# Fitting a nanobody to the helical face of AlpA

How do you grip a surface where greasy and charged groups sit side by side? This site on AlpA, the prophage CP4-57 regulatory protein from Vibrionaceae, offered helices studded with alanines and branched hydrocarbons, interspersed with acids and glutamines, plus a tyrosine on a loop. A binder had to cover the nonpolar parts without stranding polar groups that water would otherwise satisfy.

The target sequence: MFLSSPQSSLLRSAQAASVLGVSKATLYKHIQMGILPASIKMGPGSVAWLESELDAVISARIAGYSESDIKELVSQITAQRKLSFKEAK

The starting nanobody: QVQLVESGGGLVQPGGSLRLSCAASGIDGIINMAGWYRQAPGKQRELVARSLSADRTEYADSVKGRFTISRDNDKSTVYLQMNSLKPEDTAVYYCNIISYDYVSRSWSFSWGQGTQVTVSS

Residues are numbered sequentially along each chain, without an antibody numbering scheme. All structures were computed, and every change in binding reflects how a structure prediction model rated the interface, not a measurement. Each candidate was built on the best design so far and compared with it, and all mutations are in the nanobody.

## The CDR1 and CDR2 side

The first candidate was N32S+R56I. Asn32 in CDR1 only grazed the target's Gln76, and Arg56 in CDR2 lay at the fringe of its Asp69 and Glu72. The pair was predicted to improve binding and became the best design so far. Ser32 formed a hydrogen bond to Gln76, while Ile56 made no lasting contact. The shorter serine may have placed its polar group better, though neither mutation was tried alone.

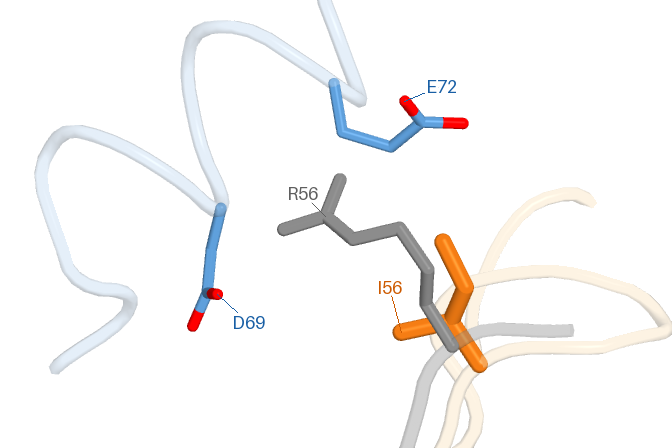
Position 56 in R56I near the target's Asp69 and Glu72, with the old side chain gray, the new one orange and target residues blue. In every panel, a dashed line is a polar contact in that particular model; the description keeps to bonds found in a majority of the models.

Next came L52K+Y102L. Leu52 in CDR2 rested against the target's Tyr65 and Asp69, with a backbone hydrogen bond to Gln76, while Tyr102 in CDR3 just brushed Gln80. Predicted affinity fell. Lys52 kept the backbone bond and made a salt bridge with Asp69 but left Tyr65, and Leu102 remained peripheral. The new ion pair may not have repaid the cost of pulling water off its charges.

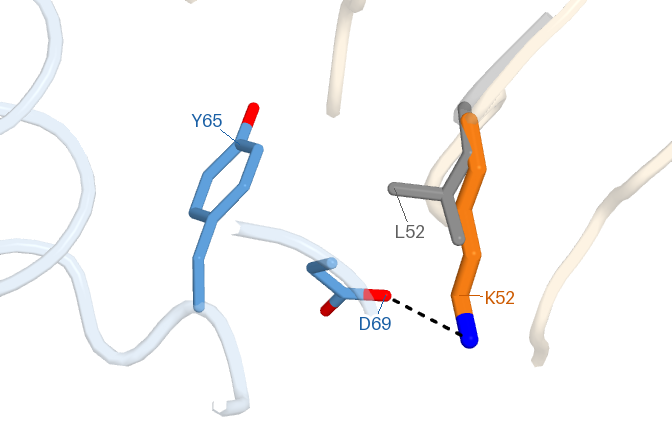
L52K beside the target's Tyr65 and Asp69.

S32K+A34R changed two CDR1 residues: Ser32, hydrogen bonded to the target's Gln76, and Ala34, marginally in contact with Tyr65. This candidate was far less likely to bind, by the model, which could not place it reliably. Two long cations may have been too bulky for these spots, but there were no trustworthy contacts to confirm that.

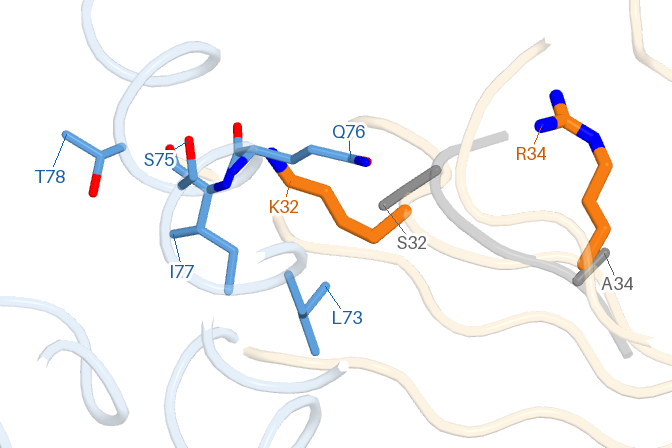
S32K+A34R laid onto the earlier design's pose, near the target's Leu73, Gln76 and Ile77.

## Around the target's Tyr65 and Asp69

G35S added a side chain to a CDR1 position where glycine had scarcely reached the target's Tyr65. It outperformed in silico and was carried forward alongside N32S+R56I. Ser35 hydrogen bonded to Tyr65, probably because a small hydroxyl group could reach the tyrosine without crowding it. The gain came even though the nanobody's Arg50 lost hydrogen bonds to the target backbone at Ala63 and Gly64, and Leu52 lost contact with Tyr65.

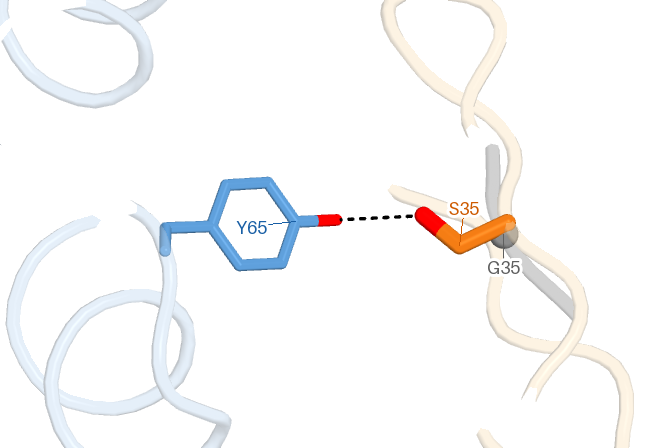
G35S next to the target's Tyr65.

S35F+S53E replaced that serine along with Ser53 in CDR2, which sat at the edge of the target's Glu72 and Gln76. The combination was predicted to destabilize the complex severely. Phe35 leaned on Tyr65 and Asp69 without the hydrogen bond, and Glu53 put a negative charge near Glu72. The nanobody's Met33 and Arg50 also came away from Tyr65, and its Tyr37 lost a hydrogen bond to the Ala63 backbone. Crowding and repulsion could both have contributed.

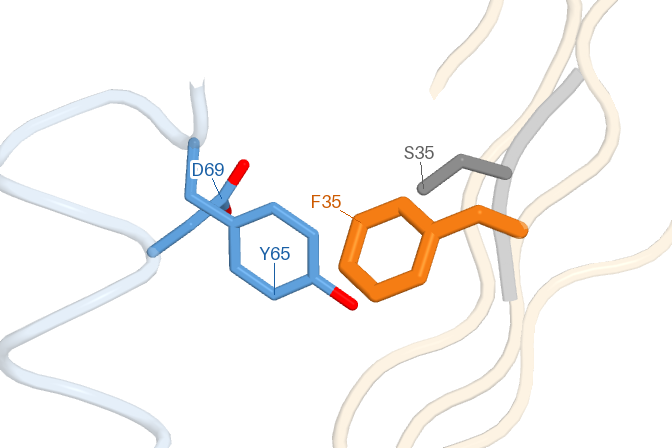
S35F with the target's Tyr65 and Asp69.

In R50N+Y102N, the CDR2 arginine had lain against the target's Tyr65 and formed a salt bridge with Asp69, whereas Tyr102 hardly met Gln80. Predicted affinity dropped sharply. Asn50 managed only a hydrogen bond to Asp69, and Asn102 stayed marginal. The framework's Tyr37 and Trp111 gained contact with Ala63, and Tyr37 with Tyr65, without making up the loss. Arginine's combination of reach and charge was plausibly what went missing, although the second mutation clouded the comparison.

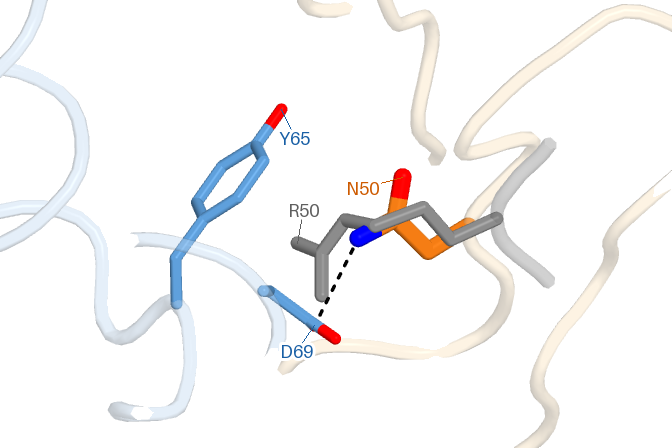
R50N facing the target's Tyr65 and Asp69.

## CDR3 along the helices, and the rim by Glu72

W107Q altered a CDR3 tryptophan that lay across the target's Ser52, Glu53, Gln76, Ile77 and Gln80, with a backbone hydrogen bond to Ser52. On its own, this mutation was predicted to impair binding greatly, and no dependable arrangement of the complex emerged. A flexible amide presumably could not replace a broad, rigid ring spanning two helical stretches.

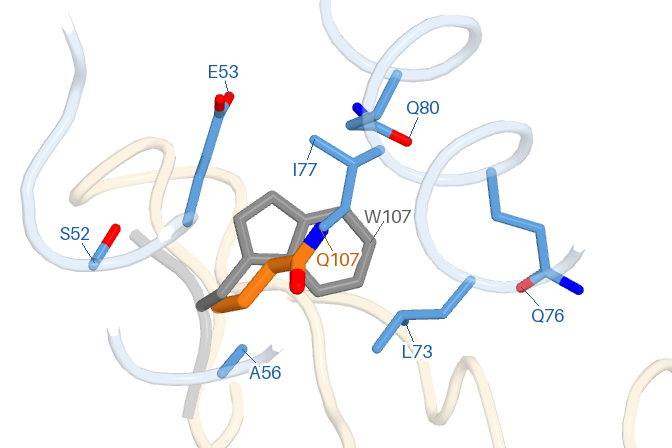
W107Q laid onto the earlier design's pose, among the target's Ser52, Glu53, Gln76, Ile77 and Gln80.

S53K+S106V involved two lightly engaged serines, Ser53 near the target's Glu72 and Gln76, and Ser106 in CDR3 near its Ser52. The candidate underperformed in silico. Lys53 lay against Glu72 without forming a salt bridge, Val106 reached the target's Gln7, and the nanobody's Ile30 picked up Gln80. These added contacts did not explain the decline.

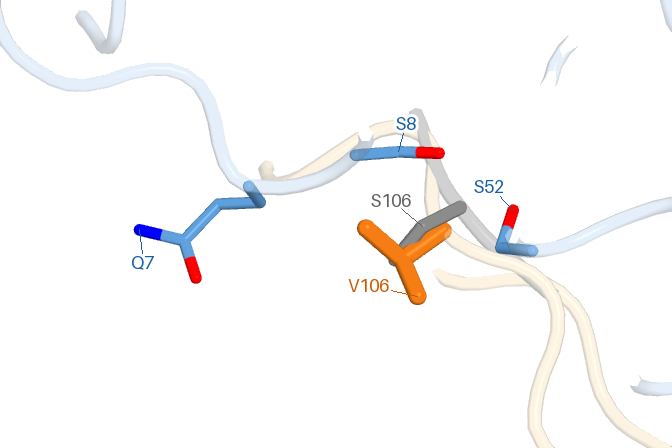
S106V near the target's Gln7, Ser8 and Ser52.

W107N put a short amide in place of the ring that spanned the target's Ser52, Glu53, Gln76, Ile77 and Gln80. By the model, binding became much less likely. Asn107 preserved the backbone hydrogen bond to Ser52 but none of the packing, and the nanobody's Ser32 switched partners from Gln76 to Gln80. Since the backbone bond survived, the tryptophan's value appeared to lie in the surface it covered.

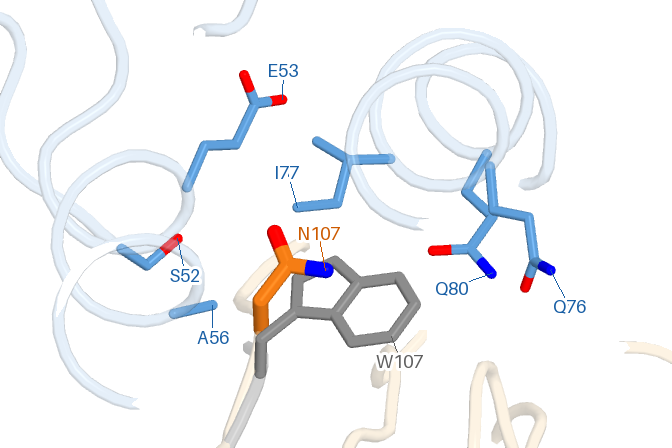
W107N with the target's Ser52, Glu53, Gln76, Ile77 and Gln80.

R50H+W107N coupled the same tryptophan replacement with a change to the arginine that contacted the target's Tyr65 and Asp69. It underperformed badly in silico and yielded no credible docking. Histidine is shorter than arginine and mostly neutral, so it was an unlikely salt bridge partner, but W107N alone had already caused a large drop.

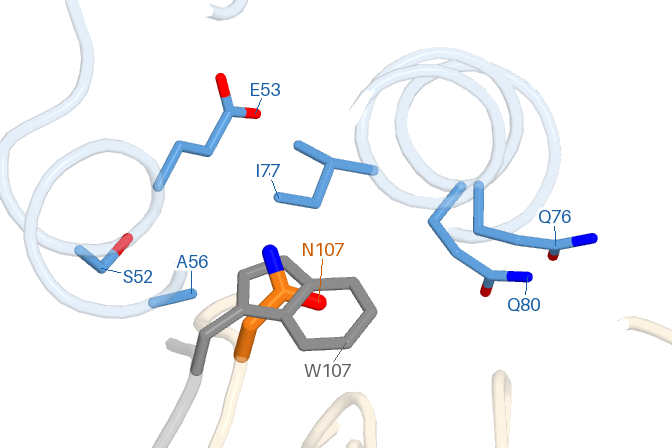
W107N, from R50H+W107N, shown with the target's Ser52, Glu53, Gln76 and Ile77.

S106N+W107I changed neighbors in CDR3, the serine that skimmed the target's Ser52 and the tryptophan that reached from there to Gln80. Predicted affinity fell steeply. The nanobody shifted, and its Ser32 lost the bond to Gln76. Asn106 touched Ser52 and hydrogen bonded to the backbone of the target's Ser8. Ile107 kept the backbone bond to Ser52, but its side chain met only Ala56, suggesting that hydrophobicity without the ring's breadth was insufficient.

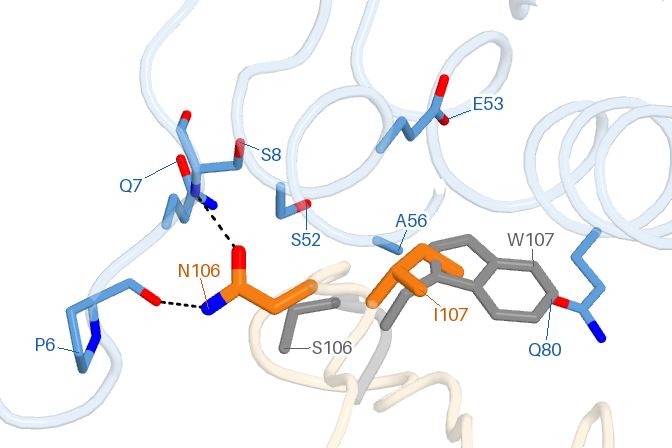
S106N+W107I near the target's Ser8, Ser52 and Ala56.

S53M was a single change to the CDR2 serine bordering the target's Glu72 and Gln76. It was predicted to impair binding. Met53 settled against Glu72, offering nonpolar surface to a carboxylate that likely preferred water. Glutamate, lysine and methionine had now all appeared here in candidates with poorer predictions, consistent with a preference for a small residue, though only methionine was tested alone.

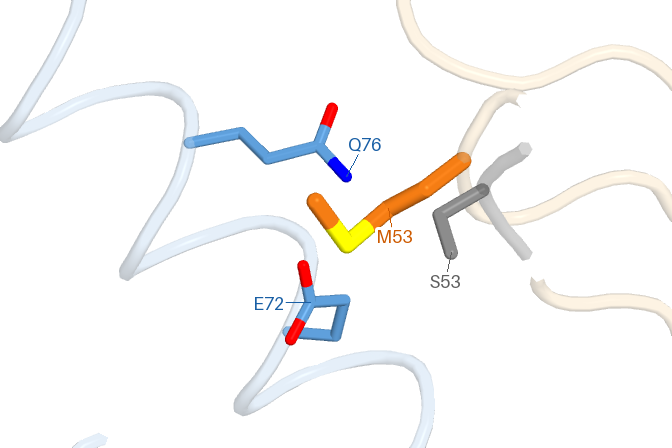
S53M beside the target's Glu72 and Gln76.

M33L+W107Y made two conservative-looking swaps. Met33 in CDR1 had nestled against the target's Tyr65, Glu72 and Leu73, while Trp107 covered the patch around Ile77. The pair was predicted to destabilize the complex markedly, and its binding geometry was left uncertain. Branched leucine may have fitted less well than flexible methionine, or tyrosine may have covered too little. The two effects could not be separated.

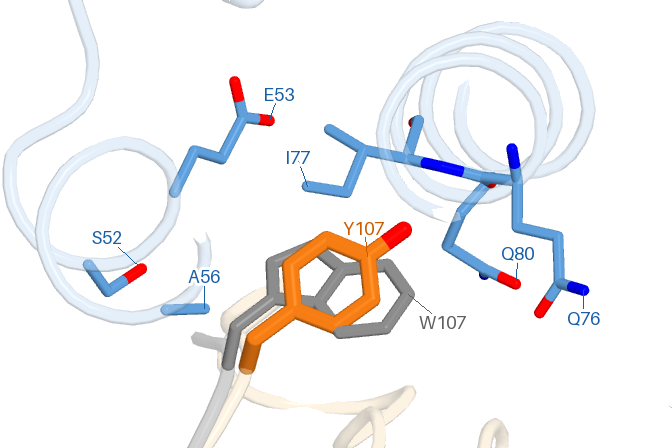
W107Y laid onto the earlier design's pose, with the target's Ser52, Glu53, Gln76, Ile77 and Gln80.

## CDR3 between the target's Ser59 and Leu73

I98Y+R105H replaced Ile98, which sat against the target's Tyr65 and Leu73, and Arg105, which only skirted Ser84. The model judged this candidate far less likely to bind and found no convincing placement for it. Given how little Arg105 touched, a tyrosine too large for the isoleucine's space was the more natural suspect.

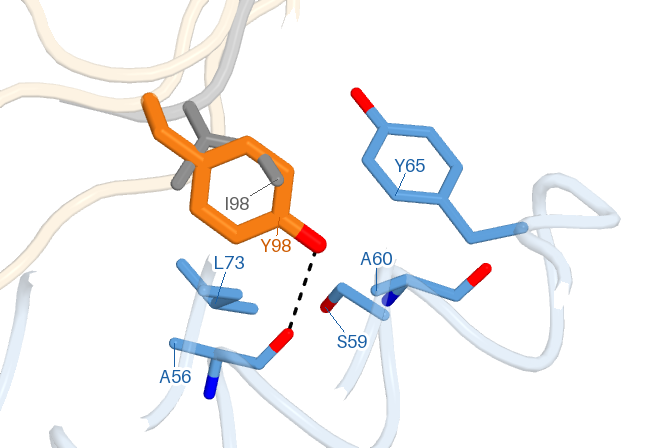
I98Y with the target's Ala56, Ala60, Tyr65 and Leu73.

F109N changed the phenylalanine that covered the target's Ser59, Ala60, Ala63 and Tyr65. Predicted affinity plunged, with no well-defined complex to inspect. Small side chains on a helix leave a shallow surface that suits a flat ring, and asparagine was probably both too short and too polar for it.

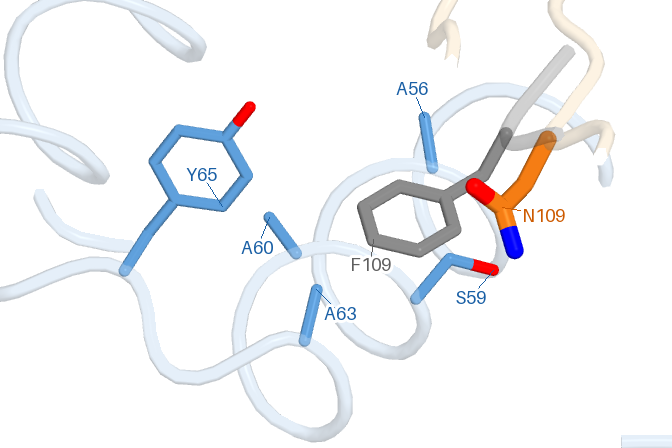
F109N near the target's Ser59, Ala60, Ala63 and Tyr65.

N96V+W107N removed the asparagine that hydrogen bonded to the target's Tyr65, together with the ring lying over Glu53 and Ile77. The result was predicted to impair binding severely, and the model could not settle on an orientation. Valine's side chain cannot hydrogen bond, but with W107N also present, this said little about Asn96 itself.

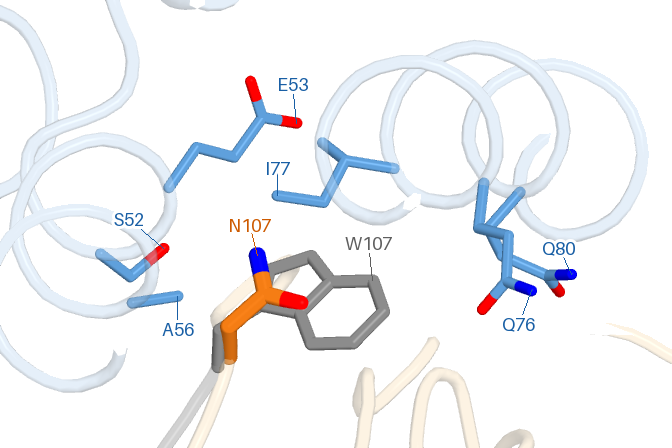
W107N, from N96V+W107N, shown with the target's Ser52, Glu53, Ile77 and Gln80.

R50H+I98Y changed two neighbors of the target's Tyr65: Arg50, which also paired with Asp69, and Ile98, which also touched Leu73. It underperformed by a wide margin in silico, again without a reliable structure. I98Y had now accompanied large drops with two different partners, which fitted the crowding idea, though losing the salt bridge could also have explained this one.

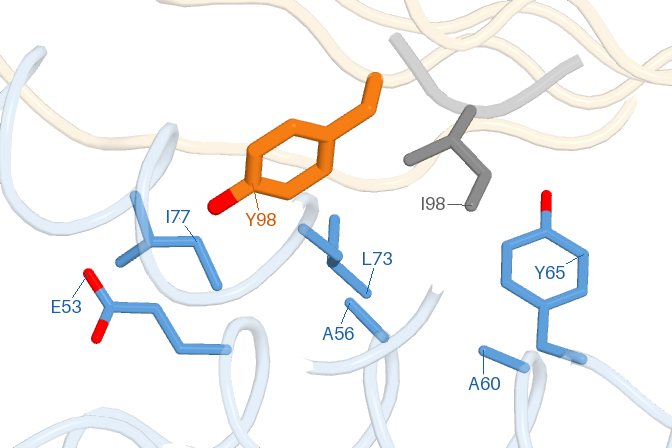
I98Y, from R50H+I98Y, among the target's Ala60, Tyr65, Leu73 and Ile77.

F109I kept a nonpolar residue where the ring had lain over the target's Ser59, Ala60, Ala63 and Tyr65. This mutation was predicted to destabilize the complex substantially. Ile109 retained only the contact with Ser59, and the nanobody's Ser35 lost its hydrogen bond to Tyr65. Taken with F109N, this suggested that the ring's size and shape mattered, perhaps partly by holding Tyr65 in position.

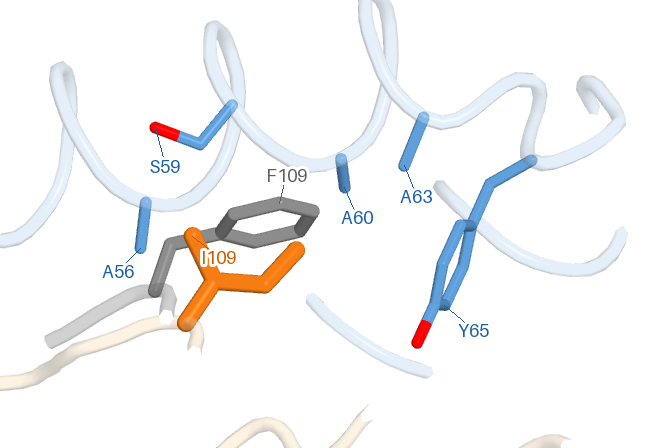
F109I with the target's Ser59, Ala60, Ala63 and Tyr65.

## The whole interface

The best design overall carried N32S+G35S+R56I. It was predicted to bind better than the starting nanobody, and its interface was modelled with confidence.

Its sequence: QVQLVESGGGLVQPGGSLRLSCAASGIDGIISMASWYRQAPGKQRELVARSLSADITEYADSVKGRFTISRDNDKSTVYLQMNSLKPEDTAVYYCNIISYDYVSRSWSFSWGQGTQVTVSS

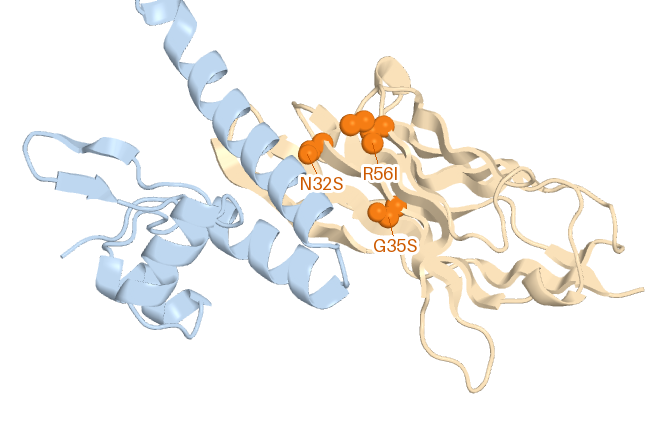
The final complex, with the target pale blue, the nanobody pale orange and side chains that differ from the start as orange spheres.

Above all, the predictions favored two large aromatics in CDR3: Trp107 across the target's Ser52, Glu53, Gln76, Ile77 and Gln80, and Phe109 over its Ser59, Ala60, Ala63 and Tyr65. Single replacements at either position were very costly, and no smaller residue tried was an adequate substitute.

The target's Tyr65 was the hub, best served by a mixture of close packing and small polar partners. The nanobody's Met33 and Ile98 lay against it and Leu73, Ser35 and Asn96 hydrogen bonded to it, and Arg50 rested on it while pairing with Asp69. Of these, only Ser35 was supported by a single mutation, so the case for the others was less direct. Nearby, the nanobody's Tyr37 bonded to the Ala63 backbone and its Ser32 to Gln76.

The predictions argued against shrinking either aromatic, adding bulk around Tyr65, or putting long side chains at nanobody position 53, especially an acid facing Glu72. Adding lysine near the target's acids brought no predicted benefit in the pairs tried. What the model favored was broad coverage of the helices, with small hydroxyl side chains placed to meet Tyr65 and Gln76.